Target, a ferritin-like domain-containing protein from Bacillaceae: MMKAINGEYAAIACYQKLKNLAPTKNEKTIINEIRKDEIRHFNTFSNLYTQLTGKKHTPIITEKCPSDYKKGIDYAFNDEQETVDLYLDIAYHTDNKKVKEEFLRAAHDEQNHAVWFLYFLR

Starting binder, a nanobody (VHH): EVQLVESGGGVVQPGGSLRLSCAASGFTVSNYRMAWYRQAAGIERELIASIWRNGSILYVDSVKGRFTISRDNSENTMYLQMNSLRAEDTGLYYCARVVFRLGGYNYWGQGTLVTVSS

This is the structural model for those sequences.
């Protein structure tokens, strides 16, 4: 749980940078919608962590995303692709029904994000 | 138990080459995103090269064309071949197993020092 919270927090920061770097209004708009999904994931996972542990997790960013737009989009694409598998794995190996449902929903969102990032790489 | 042990650092002249190794135990290197990070004096640890499970590779601009990341499943080891070394490449080099997206959680090695000086 804490690990996923850190990852979502880093994605919020990275996609803000990518939004600012995007060369077209359409790309900026779509990246902003993707970033809103990451904010939703962050809040959901943070709330679940607090409900399960009674503690609040303070997120940490350990990796900055690339400053070049196209390299940043490629980075995000590969991250989103692997995140789908990570979130599905968490969902299928947990005994907690709420955790399972939220990670399944998040995995679908990340797959949708990967499709958009692939589209921007064309 | 997950362990990462870097080796191959040393002192080298500008234009020289070094090959760093990251020996992994407790997991299979090809099953996870693996990365090399660098920390120069007074600077935060920065990503320099990454290899994803599917084999996709990313290099930051400062090392692209000079460094090559690779992995060898038979030795369970990741490598960083560093060519055309420059003074600004001096620093501590860390290998990492990236567990969660965007470095949300990493297992780290101890670091190996690379010094590029004439």
């Amino acid at each position: 749980m804490m690990k996923a919270i850190n990852g979502e927090y880093a994605a919020i920061a990275c996609y803000q940078k990518l939004k600012n770097l995007a060369p077209t209004k359409n790309e900026k708009t779509i990246i902003n919608e993707i970033r809103k999904d990451e904010i939703r994931h962050f809040n959901t996972f943070s709330n679940l962590y607090t409900q399960l542990t009674g503690k609040k997790h303070t997120p940490i960013i350990t990796e900055k995303c690339p400053s070049d737009y196209k390299k940043g989009i490629d980075y995000a694409f590969n991250d989103e692709q692997e995140t789908v598998d990570l979130y599905l794995d968490i969902a299928y190996h947990t005994d907690n029904k709420k955790v399972k449902e939220e990670f399944l929903r998040a995995a679908h969102d990340e797959q949708n994000h990967a499709v958009w990032f692939l589209y921007f790489l064309r | 138990e997950v362990q990462l042990v870097e080796s191959g650092g040393g002192v080298v002249q500008p234009g020289g080459s070094l090959r760093l190794s990251c020996a992994a135990s407790g997991f299979t290197v090809s099953n996870y995103r693996m990365a090399w990070y660098r920390q120069a004096a007074g600077i935060e640890r920065e990503l320099i090269a990454s290899i994803w499970r599917n084999g996709s590779i990313l290099y930051v601009d400062s090392v692209k064309g000079r460094f090559t990341i690779s992995r060898d499943n038979s030795e369970n080891t990741m490598y960083l071949q560093m060519n055309s070394l420059r003074a600004e490449d001096t620093g501590l080099y860390y290998c990492a197993r990236v567990v969660f997206r965007l470095g949300g959680y990493n297992y780290w090695g101890q670091g190996t020092l690379v010094t590029v000086s004439s």

The site is mostly helical, with a loop contributing target Thr62, Glu63 and Pro66. It mixes acidic target residues, including Glu8, Glu38, Asp79, Glu80, Glu82 and Glu110, with less polar ones such as Ala10, Ala11, Cys14 and Tyr75. The nanobody meets it with all three binding loops (CDR1 to CDR3) and part of its framework. Numbering is sequential along each chain and follows no antibody scheme.

All structures and effects on binding described here come from computation, and none from experiment. Each trial mutates the incumbent, the best design so far, and is compared with it.

## Trial 1: R53T and S56G

In CDR2, Arg53 forms a salt bridge with target Asp85 and meets target Glu82 through packing and a backbone hydrogen bond. Binder Ser56 hydrogen-bonds to target Asn78. What do R53T and S56G do together?

Prediction: The calculation disfavors the pair, and the starting design stays. The variant cannot be placed reliably on the target. Losing a charge and a hydrogen bond may explain this, but the two effects cannot be separated.

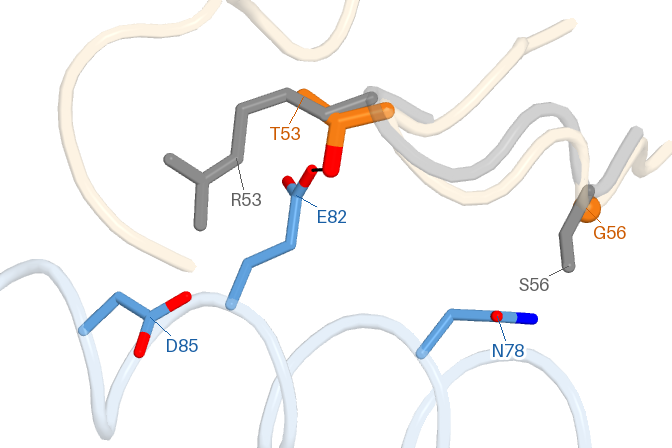
R53T and S56G beside target Asn78, Glu82 and Asp85, with old side chains in gray, new ones in orange and target residues in blue. Dashes in these pictures mark polar contacts in a single prediction; the discussion ignores those that don't recur across predictions.

## Trial 2: L102F

Leu102 in CDR3 rests against target Ala10, Ala11, Tyr75 and Asp79, and its backbone hydrogen-bonds to that aspartate. How does L102F fare?

Prediction: Predicted affinity rises, and L102F is carried forward. Phe102 keeps those packing partners and adds target Cys14. Its backbone now bonds to target Thr62 and Glu63 instead, while binder Gly104 loses its bond to target Asn6. The larger ring probably fills this largely nonpolar patch better.

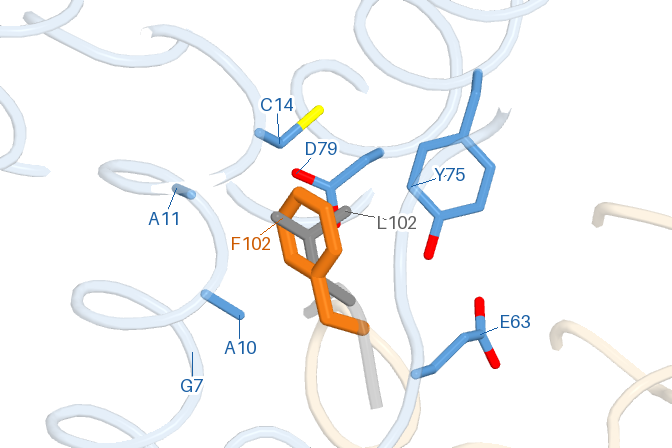
L102F among target Ala10, Ala11, Cys14 and Tyr75.

## Trial 3: F102I

Binder Phe102 now covers target Ala10, Ala11, Cys14, Tyr75 and Asp79. What follows when F102I makes it aliphatic again?

Prediction: The modelled interface deteriorates sharply, so Phe102 stays. No dependable binding geometry emerges. Isoleucine branches next to the backbone, which may crowd the loop while offering less reach.

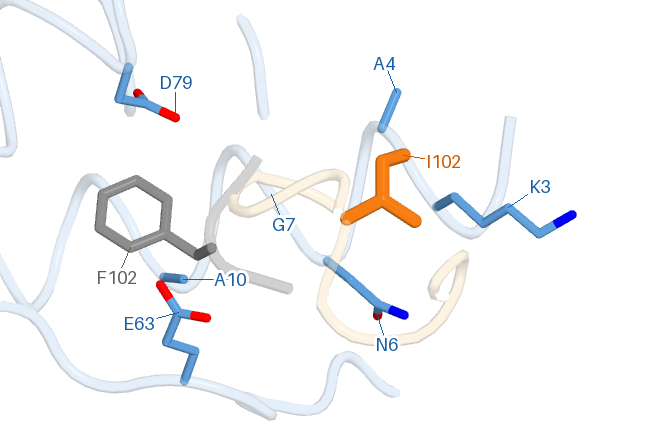
F102I laid onto the incumbent's pose, near target Gly7, Ala10, Glu63 and Asp79.

## Trial 4: R101N

Arg101 in CDR3 forms salt bridges with target Glu8, Glu38, Asp79, Glu80 and Glu110. It also hydrogen-bonds to target Tyr15 and lies against target Gly7, Asp79 and Thr83. What does R101N do?

Prediction: Predicted affinity falls steeply, and the mutation is dropped. The variant's position on the target is uncertain. Short, neutral asparagine presumably can neither span the acidic cluster nor offset its charge.

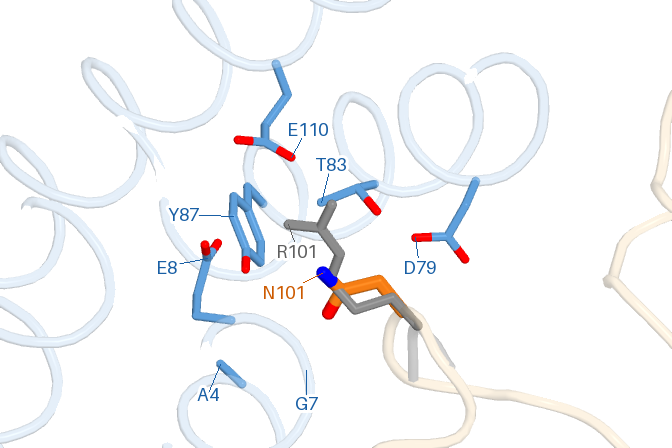
R101N with target Glu8, Asp79, Thr83 and Glu110.

## Trial 5: R101L

R101L puts a hydrophobic side chain where binder Arg101 meets the same acidic cluster. How does it compare with the incumbent?

Prediction: R101L is predicted to diminish binding and is set aside. Leu101 touches target Gly7 and Asp79 but makes no salt bridges. Binder Arg33 and Trp52 gain polar contacts with target Asp79, which may partly compensate for the missing arginine.

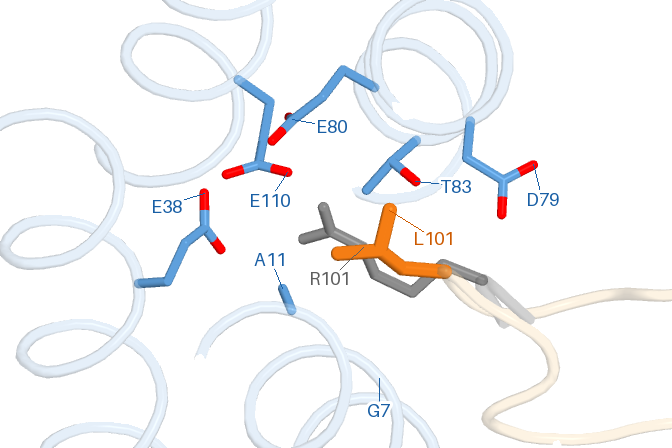
R101L near target Gly7, Glu38, Asp79 and Glu80.

## Trial 6: V99S and G104A

In CDR3, Val99 only grazes target Leu86, and Gly104 brushes target Lys3, Asn6 and Thr62. What is the combined effect of V99S and G104A?

Prediction: The modelled interface improves, and both mutations join the incumbent. Ala104 settles against target Asn6, while Ser99 remains marginal to target Leu86. The added methyl group may fill a small gap, but neither mutation is tested alone, so neither can take the credit.

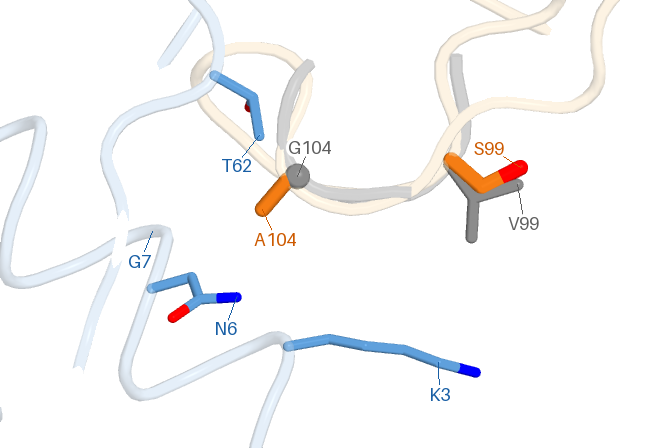
G104A and V99S, shown with target Lys3, Asn6, Gly7 and Thr62.

## Trial 7: R33H and R101Y

Arg33 in CDR1 pairs with target Glu63, and binder Arg101 engages the acidic cluster. What happens with R33H and R101Y?

Prediction: The pair is strongly disfavored by the calculation and is not kept. With no trustworthy pose, new contacts cannot be assigned. Removing two positive charges opposite an acidic surface is a likely cause, though each one's share is unknown.

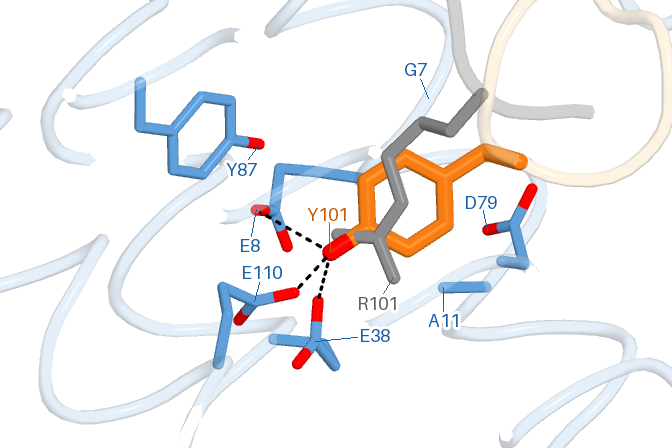
R101Y amid target Glu8, Glu38, Asp79 and Glu110.

## Trial 8: R101S

Binder Arg101 lies along target Thr83 as it reaches the acidic cluster. What comes of R101S, which offers a small hydroxyl side chain?

Prediction: Predicted affinity falls a long way, leaving the incumbent in place. Ser101 hydrogen-bonds to target Thr83, but the salt bridges at this position vanish. Contacts shift elsewhere, including a new salt bridge from binder Glu44 to target Lys64, apparently without making up the loss.

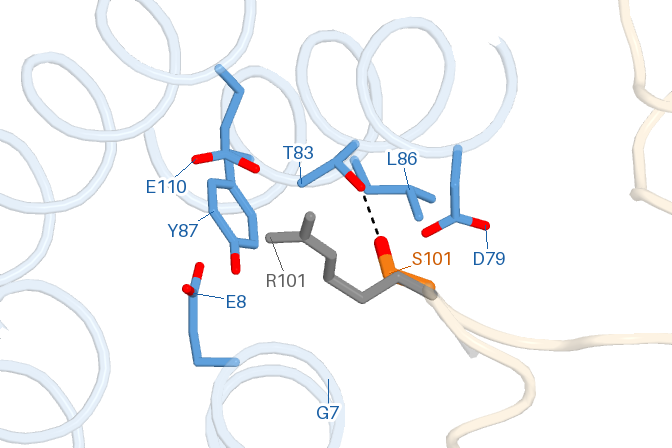
R101S beside target Glu8, Asp79 and Thr83.

## Trial 9: G103D

Gly103 in CDR3 hydrogen-bonds through its backbone to target Thr62. How does the design respond to G103D?

Prediction: The modelled interface deteriorates badly, and glycine stays. The calculation settles on no clear arrangement. A side chain may obstruct the loop's turn, and a negative one may also be repelled by target Glu63.

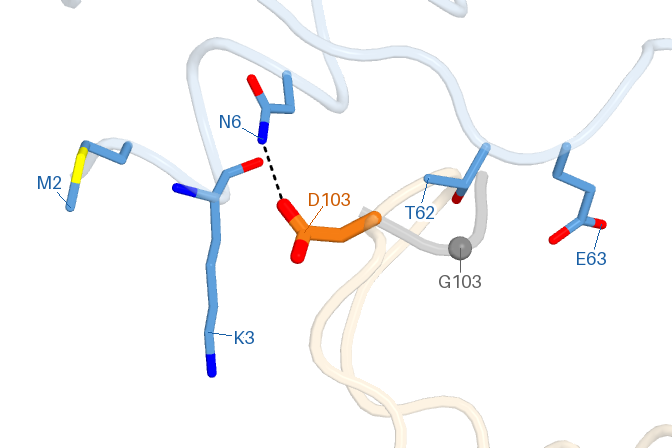
G103D near target Asn6, Thr62 and Glu63.

## Trial 10: S56R and G103R

Binder Ser56 bonds to target Asn78, and binder Gly103 to target Thr62. What do S56R and G103R do by adding positive charge?

Prediction: Together they are predicted to diminish binding greatly, and both are discarded. There is no reliable complex from which to read a cause. Either arginine could be too bulky, and extra positive charge seems insufficient in itself, even at an acidic site.

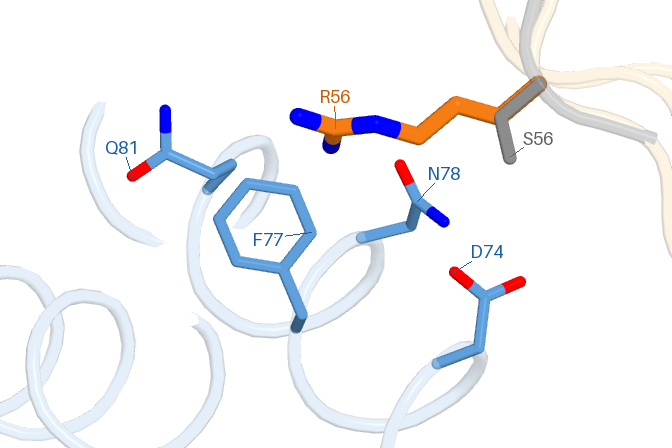
S56R laid onto the incumbent's pose, with target Asp74, Phe77, Asn78 and Gln81.

## Trial 11: W52R

Trp52 in CDR2 lies against target Tyr75, Asn78 and Glu82. W52R exchanges its ring for a positive charge. Which does the calculation prefer?

Prediction: Arginine is heavily disfavored by the calculation, so tryptophan remains. Arg52 contacts target Asn78, Asp79 and Glu82 and forms a salt bridge with the last. However, its packing against target Tyr75 is gone, and binder Arg53 loses its packing and backbone bond to target Glu82. The broad ring probably helps seat CDR2.

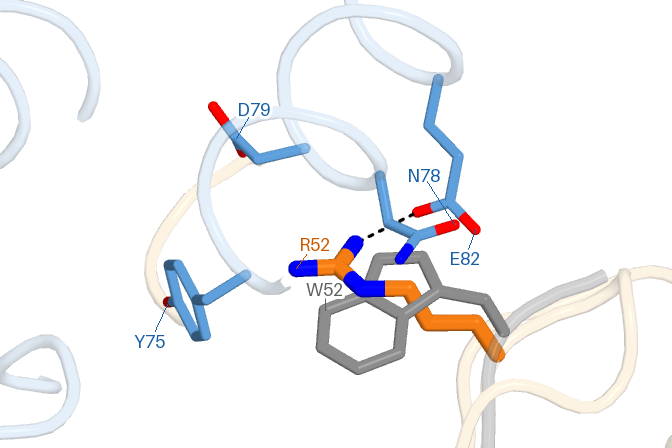
W52R against target Tyr75, Asn78, Asp79 and Glu82.

## Trial 12: R101I

Besides its salt bridges, binder Arg101 presses against target Gly7, Asp79 and Thr83. How does the branched, nonpolar side chain of R101I perform?

Prediction: Predicted affinity falls sharply, and Arg101 is retained. The variant has no well-defined placement. As with leucine, the acidic cluster is probably left without its counter-charge.

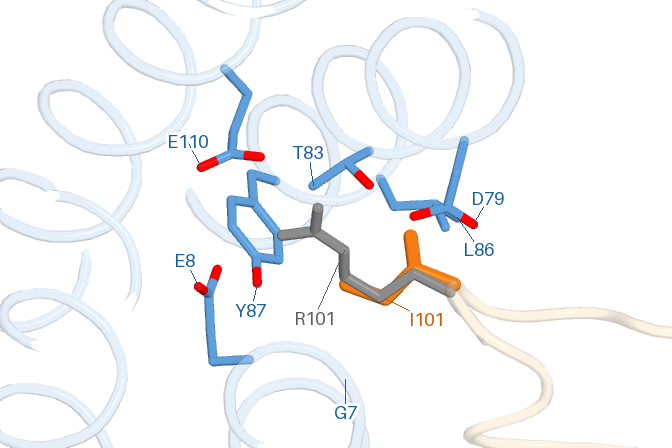
R101I with target Gly7, Glu8, Asp79 and Thr83.

## Trial 13: F102M

Binder Phe102 contacts target Ala10, Ala11, Cys14, Tyr75 and Asp79, and shares a backbone-to-backbone hydrogen bond with target Glu63. What does F102M change?

Prediction: F102M is predicted to boost binding and enters the incumbent. Met102 keeps the packing partners and also reaches target Tyr15. Its backbone bonds to target Asp79 in place of Glu63, while binder Arg101 stops packing against that aspartate. A long, flexible side chain may follow this patch more closely than a rigid ring.

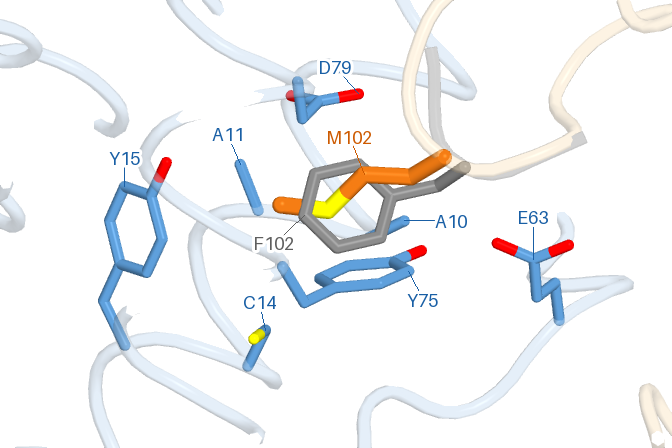
F102M among target Ala10, Ala11, Cys14, Tyr15 and Tyr75.

## Trial 14: R53N

Binder Arg53 now forms salt bridges with target Glu82 and Asp85, alongside its packing and backbone bond to the glutamate. What is the effect of R53N?

Prediction: The modelled interface deteriorates, and arginine stays. Asn53 makes no lasting contact with the target, and neighboring binder Asn54 loses its hydrogen bond to target Asn78. Length and charge both appear useful here, consistent with trial 1.

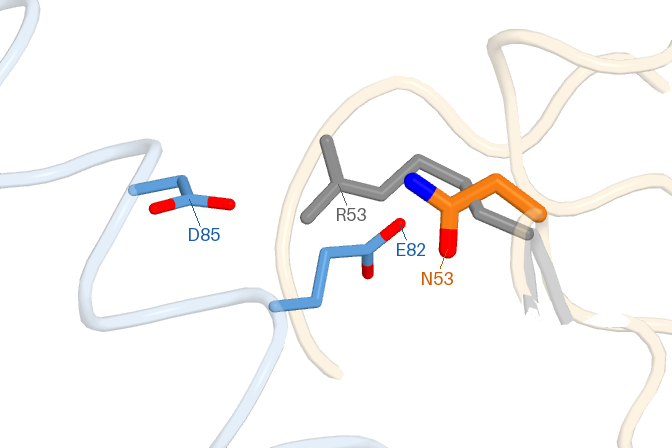
R53N beside target Glu82 and Asp85.

## Trial 15: R101F

Binder Arg101 still bridges the acidic cluster, bonds to target Tyr15 and touches target Gly7 and Thr83. What results when R101F puts a ring there?

Prediction: The calculation strongly disfavors R101F, and the incumbent stands. Phe101 fits against target Gly7, Glu8, Ala11, Asp79, Glu80 and Thr83, but makes none of arginine's polar bonds. Covering carboxylates without a compensating charge probably costs more than the packing returns.

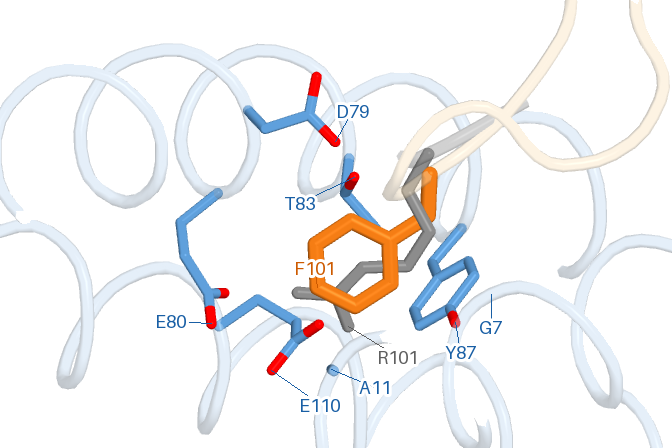
R101F amid target Gly7, Ala11, Asp79, Glu80 and Thr83.

## Trial 16: W52R alongside Met102

Binder Trp52 still rests on target Tyr75, Asn78 and Glu82. How does W52R fare now that the incumbent carries Met102?

Prediction: Again predicted affinity falls steeply, and Trp52 is kept. Arg52 hydrogen-bonds to the backbone of target Tyr75, touches target Asn78 and Asp79, and pairs with target Glu82. Binder Arg53 loses the same contacts as in trial 11, reinforcing the inference that the ring supports its neighbor.

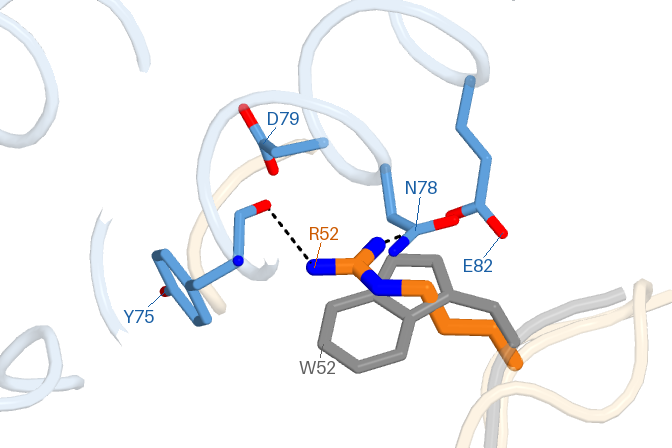
W52R near target Tyr75, Asn78, Asp79 and Glu82.

## Trial 17: S56L

Binder Ser56 hydrogen-bonds to target Asn78. What happens when S56L makes it larger and nonpolar?

Prediction: The modelled interface deteriorates severely, so serine remains. Leu56 leans on target Asn78 without the hydrogen bond. Binder Arg53 loses its backbone bond to target Glu82, although binder Arg33 gains salt bridges to target Asp79 and Glu82. The extra bulk may displace CDR2.

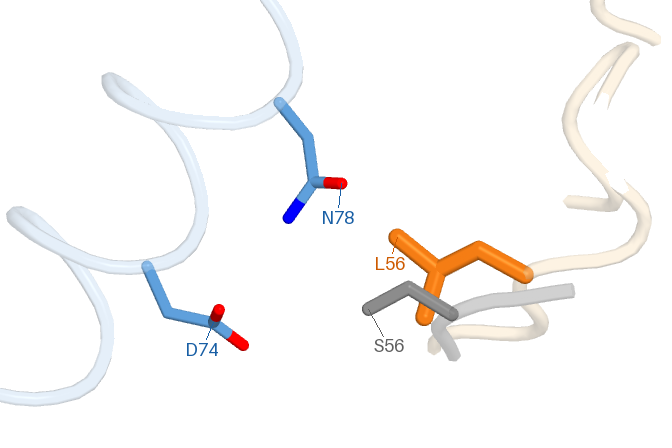
S56L next to target Asp74 and Asn78.

## Trial 18: Y105G

Tyr105 in CDR3 lies against target Lys3. What follows when Y105G removes the side chain?

Prediction: Y105G is favored by the calculation and carried forward. Gly105 hardly reaches target Lys3, but binder Trp108 now meets target Thr62, and binder Arg101 regains its packing against target Asp79. The benefit is probably indirect, with a smaller, more flexible residue letting others settle closer.

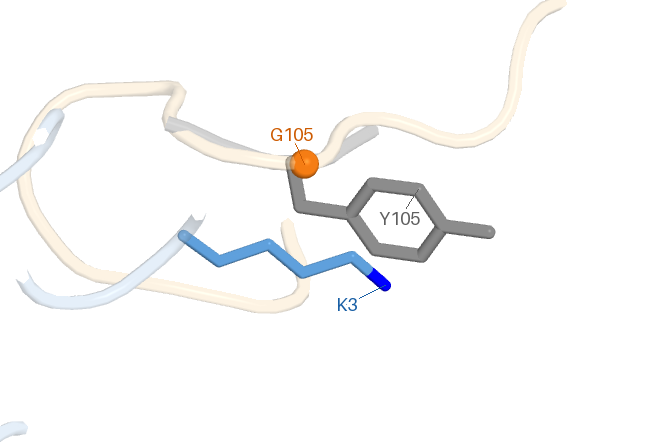
Y105G beside target Lys3.

## Trial 19: L58N

In the incumbent, Leu58 of CDR2 sits against target Pro66. How does the polar mutation L58N compare?

Prediction: Predicted affinity falls, and leucine is retained. Asn58 trades the proline contact for a hydrogen bond to target Asp74, and binder Trp52 gains contact with target Asp79. A bond that must compete with water may be worth less than the nonpolar packing it replaces.

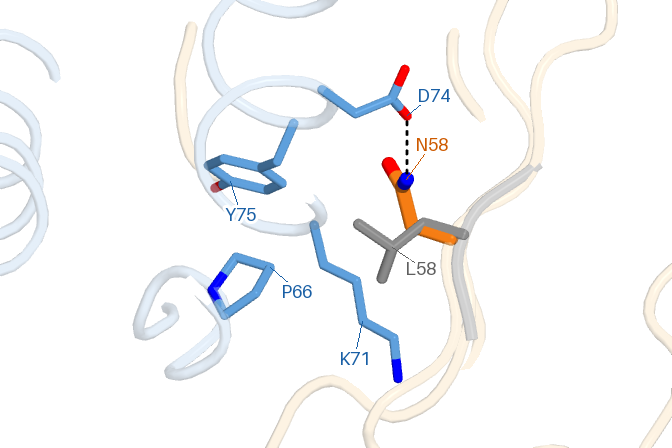
L58N with target Pro66, Lys71, Asp74 and Tyr75.

## What this target wants from a binder

The best design in the series carries V99S, F102M (following L102F), G104A and Y105G. The calculation favors it by a wide margin over the start and models its interface with confidence.

Final sequence: EVQLVESGGGVVQPGGSLRLSCAASGFTVSNYRMAWYRQAAGIERELIASIWRNGSILYVDSVKGRFTISRDNSENTMYLQMNSLRAEDTGLYYCARVSFRMGAGNYWGQGTLVTVSS

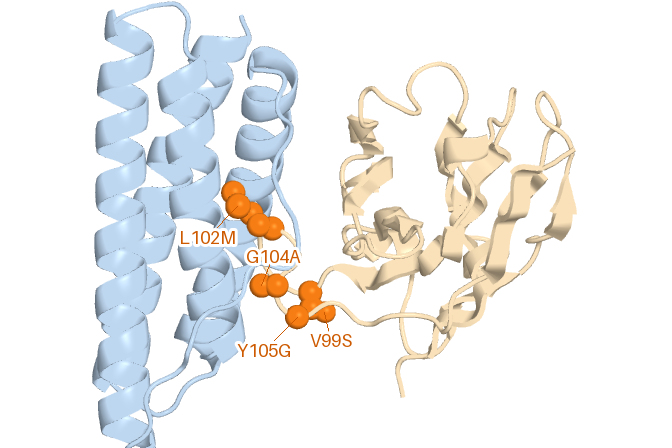
The whole final complex, with the target in pale blue, the binder in pale orange and side chains that differ from the start as orange spheres.

Most consistently, the predictions favor arginine at binder position 101, reaching target Glu8, Glu38, Asp79, Glu80 and Glu110. Every replacement tried, whether polar, aliphatic or aromatic, ranks lower. At binder position 102 they favor a hydrophobic side chain that reaches target Cys14 and Tyr15: methionine outranks phenylalanine, which outranks leucine and, by far, isoleucine.

In CDR2, the preferred set is a broad aromatic Trp52 on target Tyr75, a long cationic Arg53 beside target Glu82 and Asp85, a small polar Ser56 near target Asn78, and a nonpolar Leu58 on target Pro66. Binder Arg33, Tyr37 and Leu47 surround target Glu63, and binder Phe100 covers target Lys3, Ala4 and Ile90, though no trial isolates their contributions.

At binder positions 103 to 105, the favored design has small residues: glycine, alanine and glycine, with the alanine tested only alongside V99S. The predictions argue against neutralizing binder Arg101 or Arg53, enlarging binder Ser56 or Gly103, and giving up the packing of binder Trp52 or Leu58 for a new polar bond.